The binder covers a surface of BtuD, the ATP-binding subunit of the Escherichia coli vitamin B12 importer, where a proline-containing loop runs into a helix rich in aromatic residues. Polar and basic side chains flank this largely nonpolar patch.

The target sequence is: MSIVMQLQDVAESTRLGPLSGEVRAGEILHLVGPNGAGKSTLLARMAGMTSGKGSIQFAGQPLEAWSATKLALHRAYLSQQQTPPFATPVWHYLTLHQHDKTRTELLNDVAGALALDDKLGRSTNQLSGGEWQRVRLAAVVLQITPQANPAGQLLLLDEPMNSLDVAQQSALDKILSALCQQGLAIVMSSHDLNHTLRHAHRAWLLKGGKMLASGRREEVLTPPNLAQAYGMNFRRLDIEGHRMLISTI

The starting design, a three-helix minibinder of 69 residues, is: EKEEYLRLLEEVKEEDPEDYKSFLSFLEKHKKALLKLLETGSAKYIPKEYRSDPLFVKNVAKIAYYYFN

Predicted complex (target, then binder):
Amino acid sequence: MSIVMQLQDVAESTRLGPLSGEVRAGEILHLVGPNGAGKSTLLARMAGMTSGKGSIQFAGQPLEAWSATKLALHRAYLSQQQTPPFATPVWHYLTLHQHDKTRTELLNDVAGALALDDKLGRSTNQLSGGEWQRVRLAAVVLQITPQANPAGQLLLLDEPMNSLDVAQQSALDKILSALCQQGLAIVMSSHDLNHTLRHAHRAWLLKGGKMLASGRREEVLTPPNLAQAYGMNFRRLDIEGHRMLISTI
Amino acid sequence: EKEEYLRLLEEVKEEDPEDYKSFLSFLEKHKKALLKLLETGSAKYIPKEYRSDPLFVKNVAKIAYYYFN
């Protein structure tokens, strides 16, 4: 597995760091930890939206050396955005996230996978919060998917499961797994430890802007580590080959 | 290409005239910043809430360029 991004002593005021770590091609990394742990702050820094102390190398170059246009070819970022920027049909909004605007069949495939095929003519300002979240997810997938963008290397997602029901979360997991199998590195924040235990390759456990543990998901999501992060007792159960976390007192 | 971008804009106009007006209002409001993005390649002139998506903003900026010129 190649290293797509290398973080060295990354810090930002008192909210983050210093922290170091590696992001690997073909792996899904989850950022986990309590609210206020620094997950969104870290994702914004990795996306090149903020600067601070320490260094980040992306594809062998300093992150700050990337122009906005080149960066958009190599990484996509789902931020915490609250509203559409303007009213326009969903198909138009999605087309504007494609490098090749002739790939209508791919747009339709991605939209269909996110249950948006009957919403393409709807205005972006007439969508529910859940519909809008799925449109935003479709947009970043269309930007980065290796099927249309062979330069795509990294997908950064800030709480992508928000406003999705269980079937929609499953659909997103299938999309992310397929992208990962095509070599994409994926980093996402998550509040569902059991989802991380089933779907992440690796995890970074954060608290108070510090990395308490990093490594493979099973090495990170242990009762001692989780007690330190959340102040709660956990048990990790193995029931018929399924690993689960439950909280106790 | 100019015709490709303007064709997409015409499709919006034909499908939903109210969305078309909303989009043009956005282009007029941000015209200077969008054209500066094309000139410099830098997203720093774009309002902060849109900078996370530079491909989207670049495509919008090209529509603005071809529509006003």

Every structure and outcome described here is computed rather than measured. Each round applies two swaps to the running best, and they carry forward only where they are said to be kept. Swapped residues always belong to the binder, and the partners they contact to the target.

Round 1 swaps Val12 to Leu and Ala43 to Asp, and predicted engagement improves on the starting design. In the first helix, Leu12 holds on to target Pro89 and His92 but gives up Trp91, while loop position 43 only grazes Ala68 before and after. These contacts do not explain the gain. Both swaps are kept.

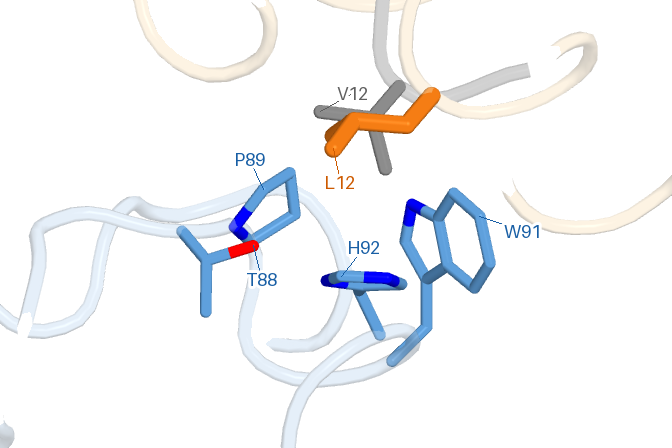
Val12 to Leu beside target Pro89, Trp91 and His92, with the old side chain gray, the new one orange and target residues blue. In every panel, a dashed line is a polar contact in that particular model; some don't hold up in repeat predictions, and the text doesn't count them.

In round 2, changing Phe23 to Leu and Phe56 to Glu weakens predicted affinity. Position 23, in the second helix, loses target His92, and position 56, in the third, loses Pro85, Phe86 and Tyr93. Placing a carboxylate in this nonpolar patch is probably costly, although neither swap is tested alone.

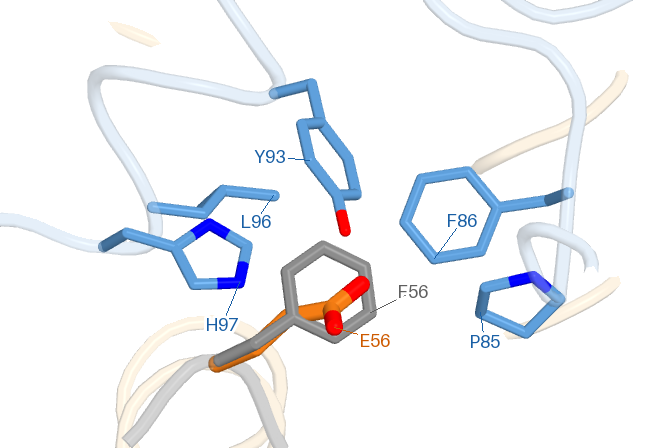
Phe56 to Glu among target Pro85, Phe86, Tyr93, Leu96 and His97.

With Glu4 to Gln and Phe23 to Val in round 3, a little predicted affinity is gained. Gln4, in the first helix, still lies against target Lys101. It forfeits the salt bridge and backbone hydrogen bond there, but removes a negative charge near Asp100, which may compensate. Val23 touches Phe86 without reaching His92. Both are kept.

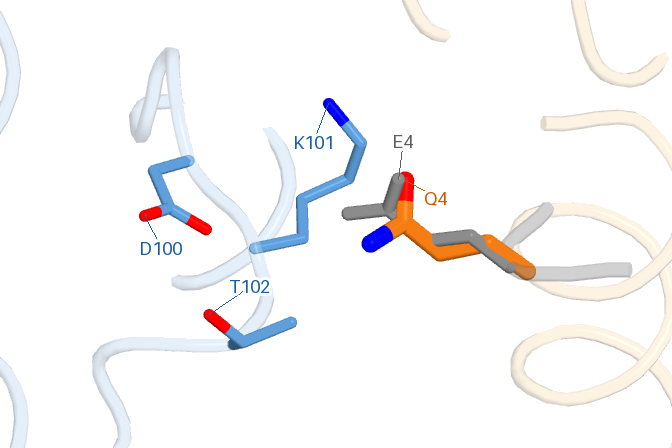
Glu4 to Gln near target Asp100 and Lys101.

Round 4 swaps Tyr5 to His and Glu15 to Phe, and modelled engagement falls sharply. The original first-helix residues hydrogen-bond to target Lys101 and Trp91, respectively. The variant cannot be placed reliably on the target, so its contacts offer no explanation.

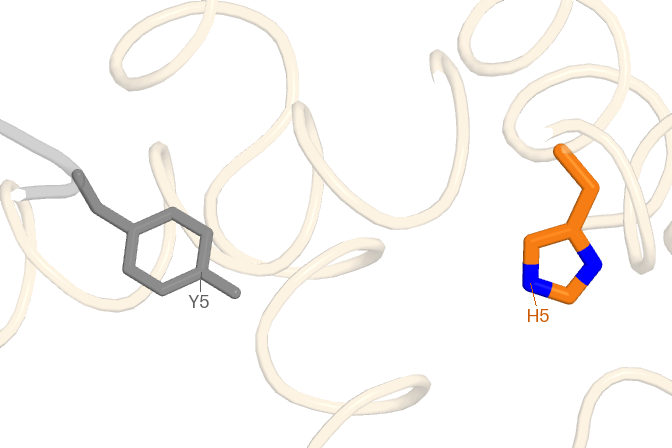
Tyr5 to His, with the old binder laid onto the new pose.

In round 5, changing Phe26 to Met and Asp53 to Phe greatly weakens expected affinity. Met26, in the second helix, retains target Phe86 but loses Pro85. In the loop before the third helix, Phe53 rests on Gln82 and Pro85 but cannot reproduce the aspartate's hydrogen bonds to Gln82 and His97. Either loss could matter.

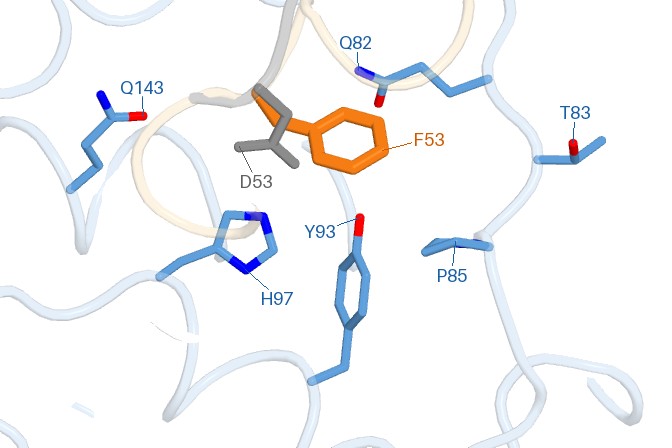
Asp53 to Phe near target Gln82, Pro85 and His97.

Through Val23 to Met and Leu55 to Ala, round 6 gains slightly in predicted affinity. The longer methionine spans target Phe86 and His92. Ala55, in the third helix, stays on Gln143 but withdraws from His97, Gln98 and His99, suggesting that bulk is dispensable there. Both are kept.

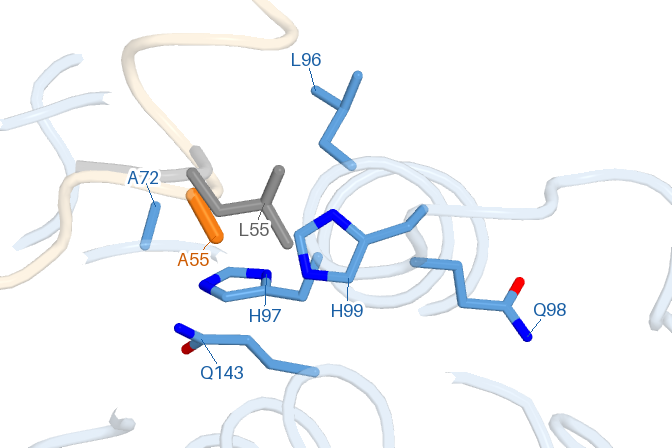
Leu55 to Ala near target His97, Gln98, His99 and Gln143.

Round 7 swaps Glu15 to Phe and Asp43 to Asn, and computed engagement is comparable to the running best. Phe15 trades a hydrogen bond to target Trp91 for packing across Pro89, Trp91 and Gly121, perhaps an even exchange here. Position 43 touches Ala68 with either side chain.

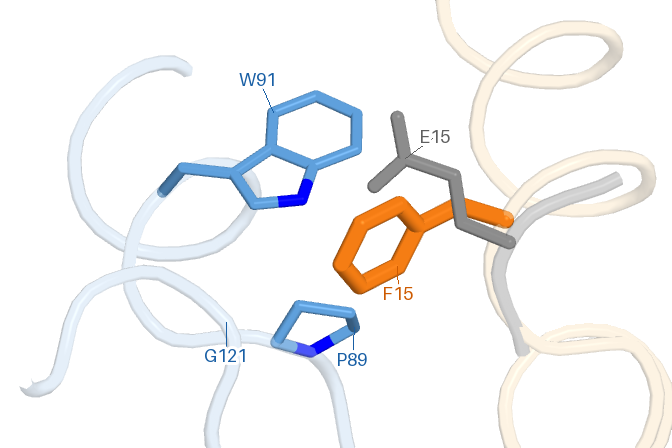
Glu15 to Phe beside target Pro89, Trp91 and Gly121.

In round 8, changing Tyr5 to Gln and Asp16 to Glu lowers predicted affinity. Loop residue Glu16 settles against target Pro89, which the aspartate only skims. However, Gln5 lacks the tyrosine's hydrogen bond to Lys101, and binder Gln4 and Leu8 also leave that lysine. A looser hold there may account for the decline.

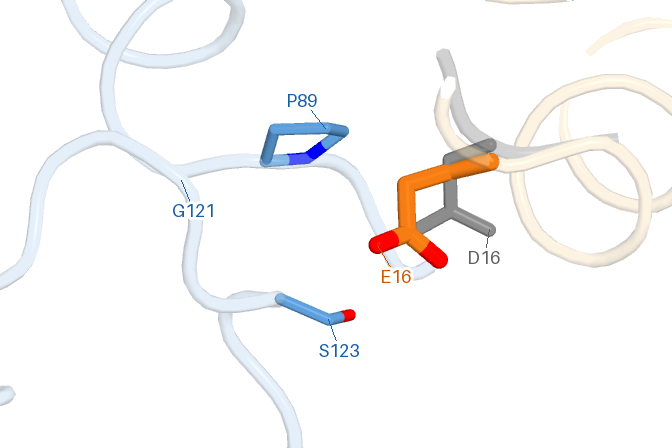
Asp16 to Glu near target Pro89 and Ser123.

After Ser52 to Ala and Phe56 to Leu in round 9, predicted affinity is neither gained nor lost. Loop residue Ala52 stays on target Tyr77, adding contact with Met49 and a backbone hydrogen bond to Arg75. Leu56 loses Phe86 and Tyr93 but retains Pro85, Leu96 and His97. A smaller hydrophobe thus seems more acceptable at 56 than an acid.

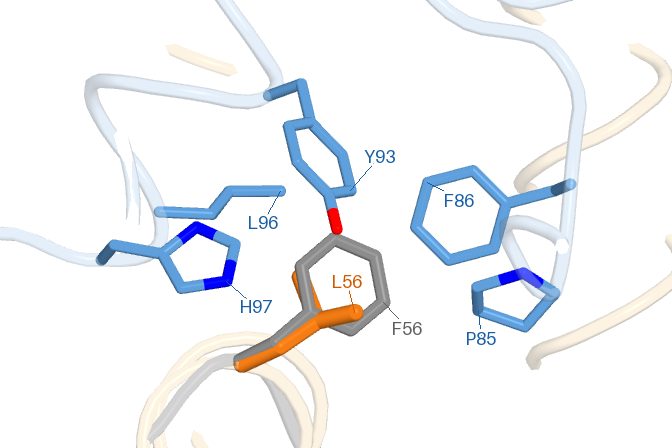
Phe56 to Leu among target Pro85, Phe86, Tyr93 and Leu96.

Round 10 swaps Glu15 to Phe and Pro54 to Asp, and modelled engagement improves. Phe15 again spreads over target Pro89, Trp91 and Gly121. At the start of the third helix, Asp54 preserves the proline's contact with Ala72 and adds a salt bridge to Arg75 and a hydrogen bond to Gln143. Comparison with round 7 hints that these polar contacts help, but does not isolate them. Both swaps are kept.

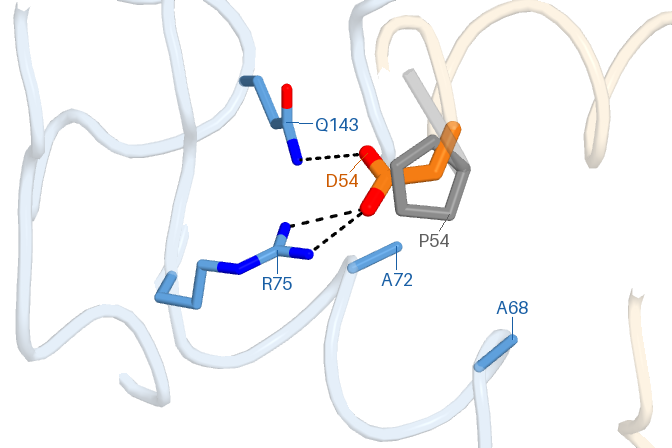
Pro54 to Asp near target Ala72, Arg75 and Gln143.

In round 11, changing Glu11 to Arg and Ser22 to Val leaves expected affinity much as it is. Arg11, in the first helix, leans on target Trp91, which the glutamate scarcely reaches. Position 22, in the second, remains at the margin of Phe86 and Ala87. Both sites appear peripheral.

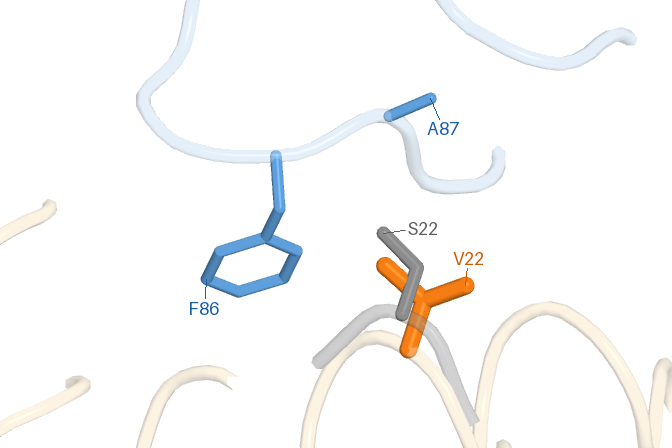
Ser22 to Val beside target Phe86 and Ala87.

With Asp19 to Ala and Asp54 to Ser, round 12 shows no clear gain or loss of predicted affinity. Ala19, in the second helix, retains target Thr88 but loses Ala87, Pro89 and the hydrogen bond to Ser123. Ser54 hydrogen-bonds to Arg75 in place of the salt bridge and releases Gln143. Neither charge appears essential.

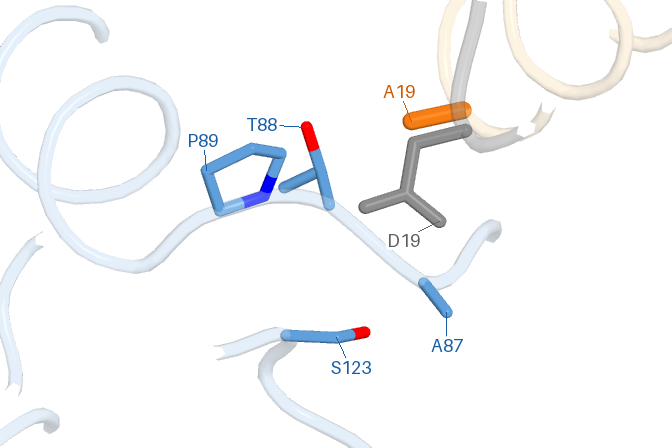
Asp19 to Ala near target Ala87, Thr88, Pro89 and Ser123.

Round 13 swaps Leu37 to Asn and Asp53 to Tyr, and computed engagement is reduced. Position 37, in the second helix, loses its hold on target Thr69. Tyr53 reaches Pro85 and bonds to the Thr83 backbone, but abandons hydrogen bonds to Tyr93 and His97. As in round 5, a ring may be a poor substitute for the short, hydrogen-bonding aspartate.

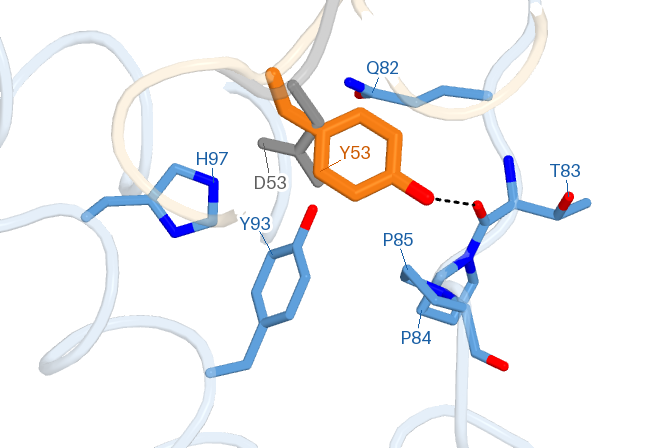
Asp53 to Tyr near target Thr83, Pro85, Tyr93 and His97.

In round 14, changing Leu12 to Tyr and Ser52 to Leu severely weakens predicted affinity. Tyr12 adds target Thr88 and a hydrogen bond to the Ala87 backbone, while binder Phe15 comes off Trp91. Leu52 lies against Met49 and Ser79, losing Tyr77 and the serine's hydrogen bonds to Ser79 and Gln82. Extra bulk at either site may disturb the fit.

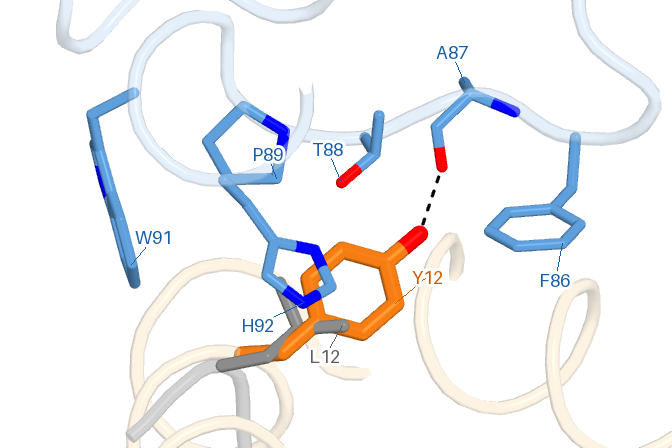
Leu12 to Tyr near target Ala87, Thr88, Pro89 and His92.

Following Leu37 to Thr and Asp54 to Leu in round 15, modelled affinity is essentially unchanged. Thr37 now only brushes target Thr69. Leu54 leaves Ala72, Arg75 and Gln143 for Ala68 and Thr69, so new packing may offset the lost polar bonds.

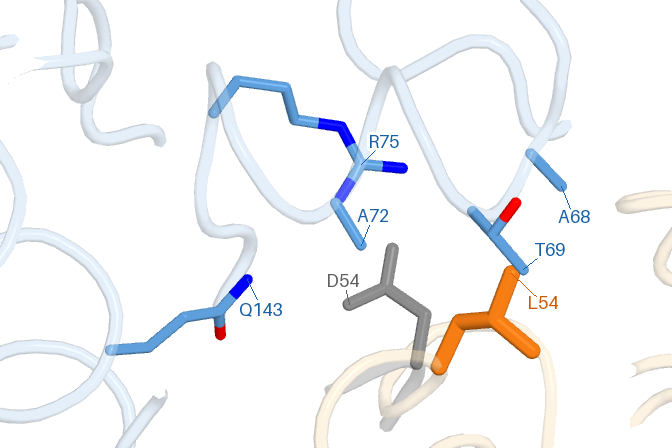
Asp54 to Leu near target Ala68, Thr69, Arg75 and Gln143.

Round 16 swaps Tyr5 to His and Val57 to Met, and predicted engagement roughly matches the running best. His5 preserves the hydrogen bond to target Lys101, though not the packing. Met57, in the third helix, just reaches Pro85, whereas valine has no stable partner. His5 and Phe15 coexist here, so the drop in round 4 seems to depend on the surrounding sequence.

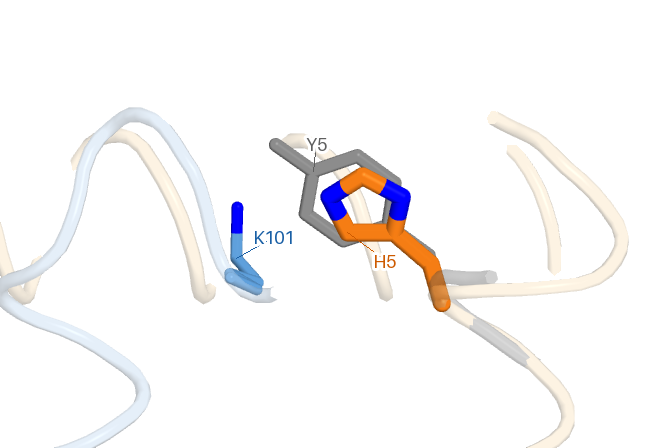
Tyr5 to His beside target Lys101.

In round 17, changing Phe15 to Met and Phe56 to Leu slightly weakens expected affinity. Met15 retains target Trp91 but not Pro89 or Gly121, and Leu56 again misses Phe86. The rings probably cover these nonpolar surfaces a little more fully.

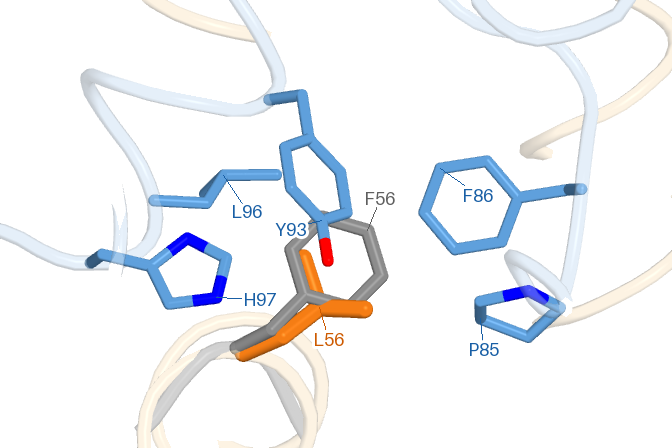
Phe56 to Leu beside target Pro85, Phe86, Tyr93 and His97.

With Met23 to Ile and Lys58 to Leu in round 18, computed affinity neither rises nor falls appreciably. Ile23 stays on target Phe86 but loses His92, which binder Leu8 picks up, possibly in compensation. Leu58, in the third helix, rests on Thr69 without the lysine's hydrogen bond to its backbone.

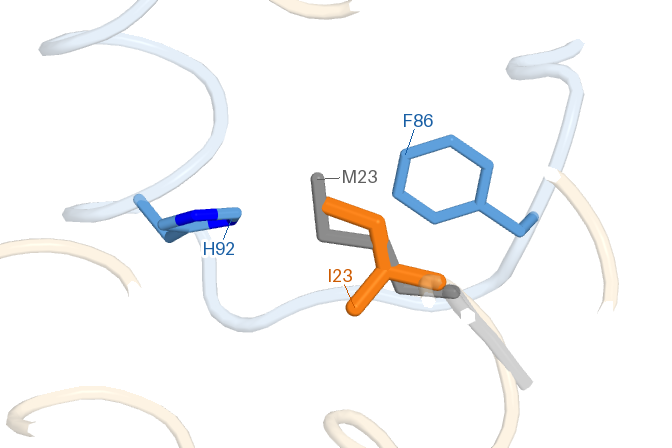
Met23 to Ile beside target Phe86 and His92.

Round 19 swaps Gln4 to Glu and Ser22 to Glu, and predicted engagement stays comparable. Glu4 restores the salt bridge to target Lys101, while position 22 still hardly meets Phe86 and Ala87. Together with round 3, this suggests that the salt bridge brings little net benefit.

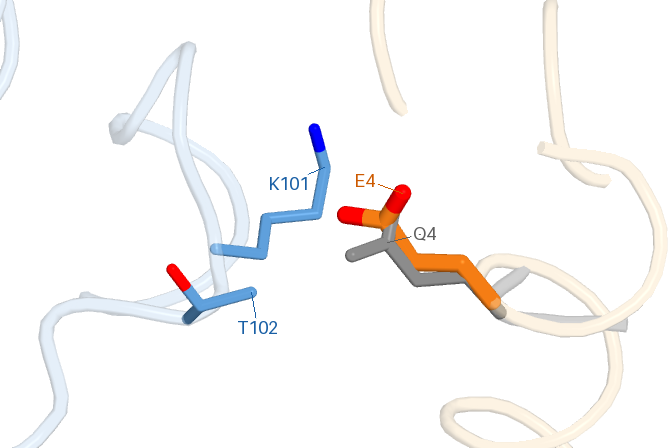
Gln4 to Glu near target Lys101 and Thr102.

The best design overall is that of round 10, which carries Gln4, Leu12, Phe15, Met23, Asp43, Asp54 and Ala55. It is predicted to engage the target far better than the starting design, and its interface is modelled with confidence.

Its sequence is: EKEQYLRLLEELKEFDPEDYKSMLSFLEKHKKALLKLLETGSDKYIPKEYRSDDAFVKNVAKIAYYYFN

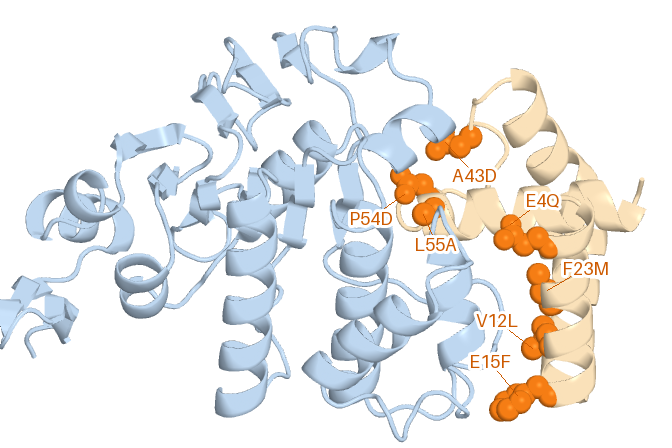
The final complex, with the target pale blue, the binder pale orange and side chains that differ from the start as orange spheres.

On this surface, the predictions favor a nonpolar center with hydrogen bonds around it, although paired swaps leave individual contributions uncertain. Binder Met23, Phe26 and Phe56 cover target Pro85, Phe86 and the adjoining helix. Position 56 appears to need a hydrophobe, with phenylalanine making the fullest contact, while 23 also accepts valine or isoleucine. Nearby, a medium aliphatic residue at binder position 12 and an aromatic one at 15 suit target Pro89, Trp91 and His92.

At the edges, the models favor a small residue at binder position 52, aspartate at 53 facing target Tyr93 and His97, and a side chain at 5 that hydrogen-bonds to target Lys101. Binder Asp54 complements target Arg75 but is replaceable, and alanine suffices at 55. The changes to avoid are those that accompany plain or large predicted losses, chiefly an acid at 56, a ring at 53, added bulk at 12 and 52 together, and a loosened hold on target Lys101.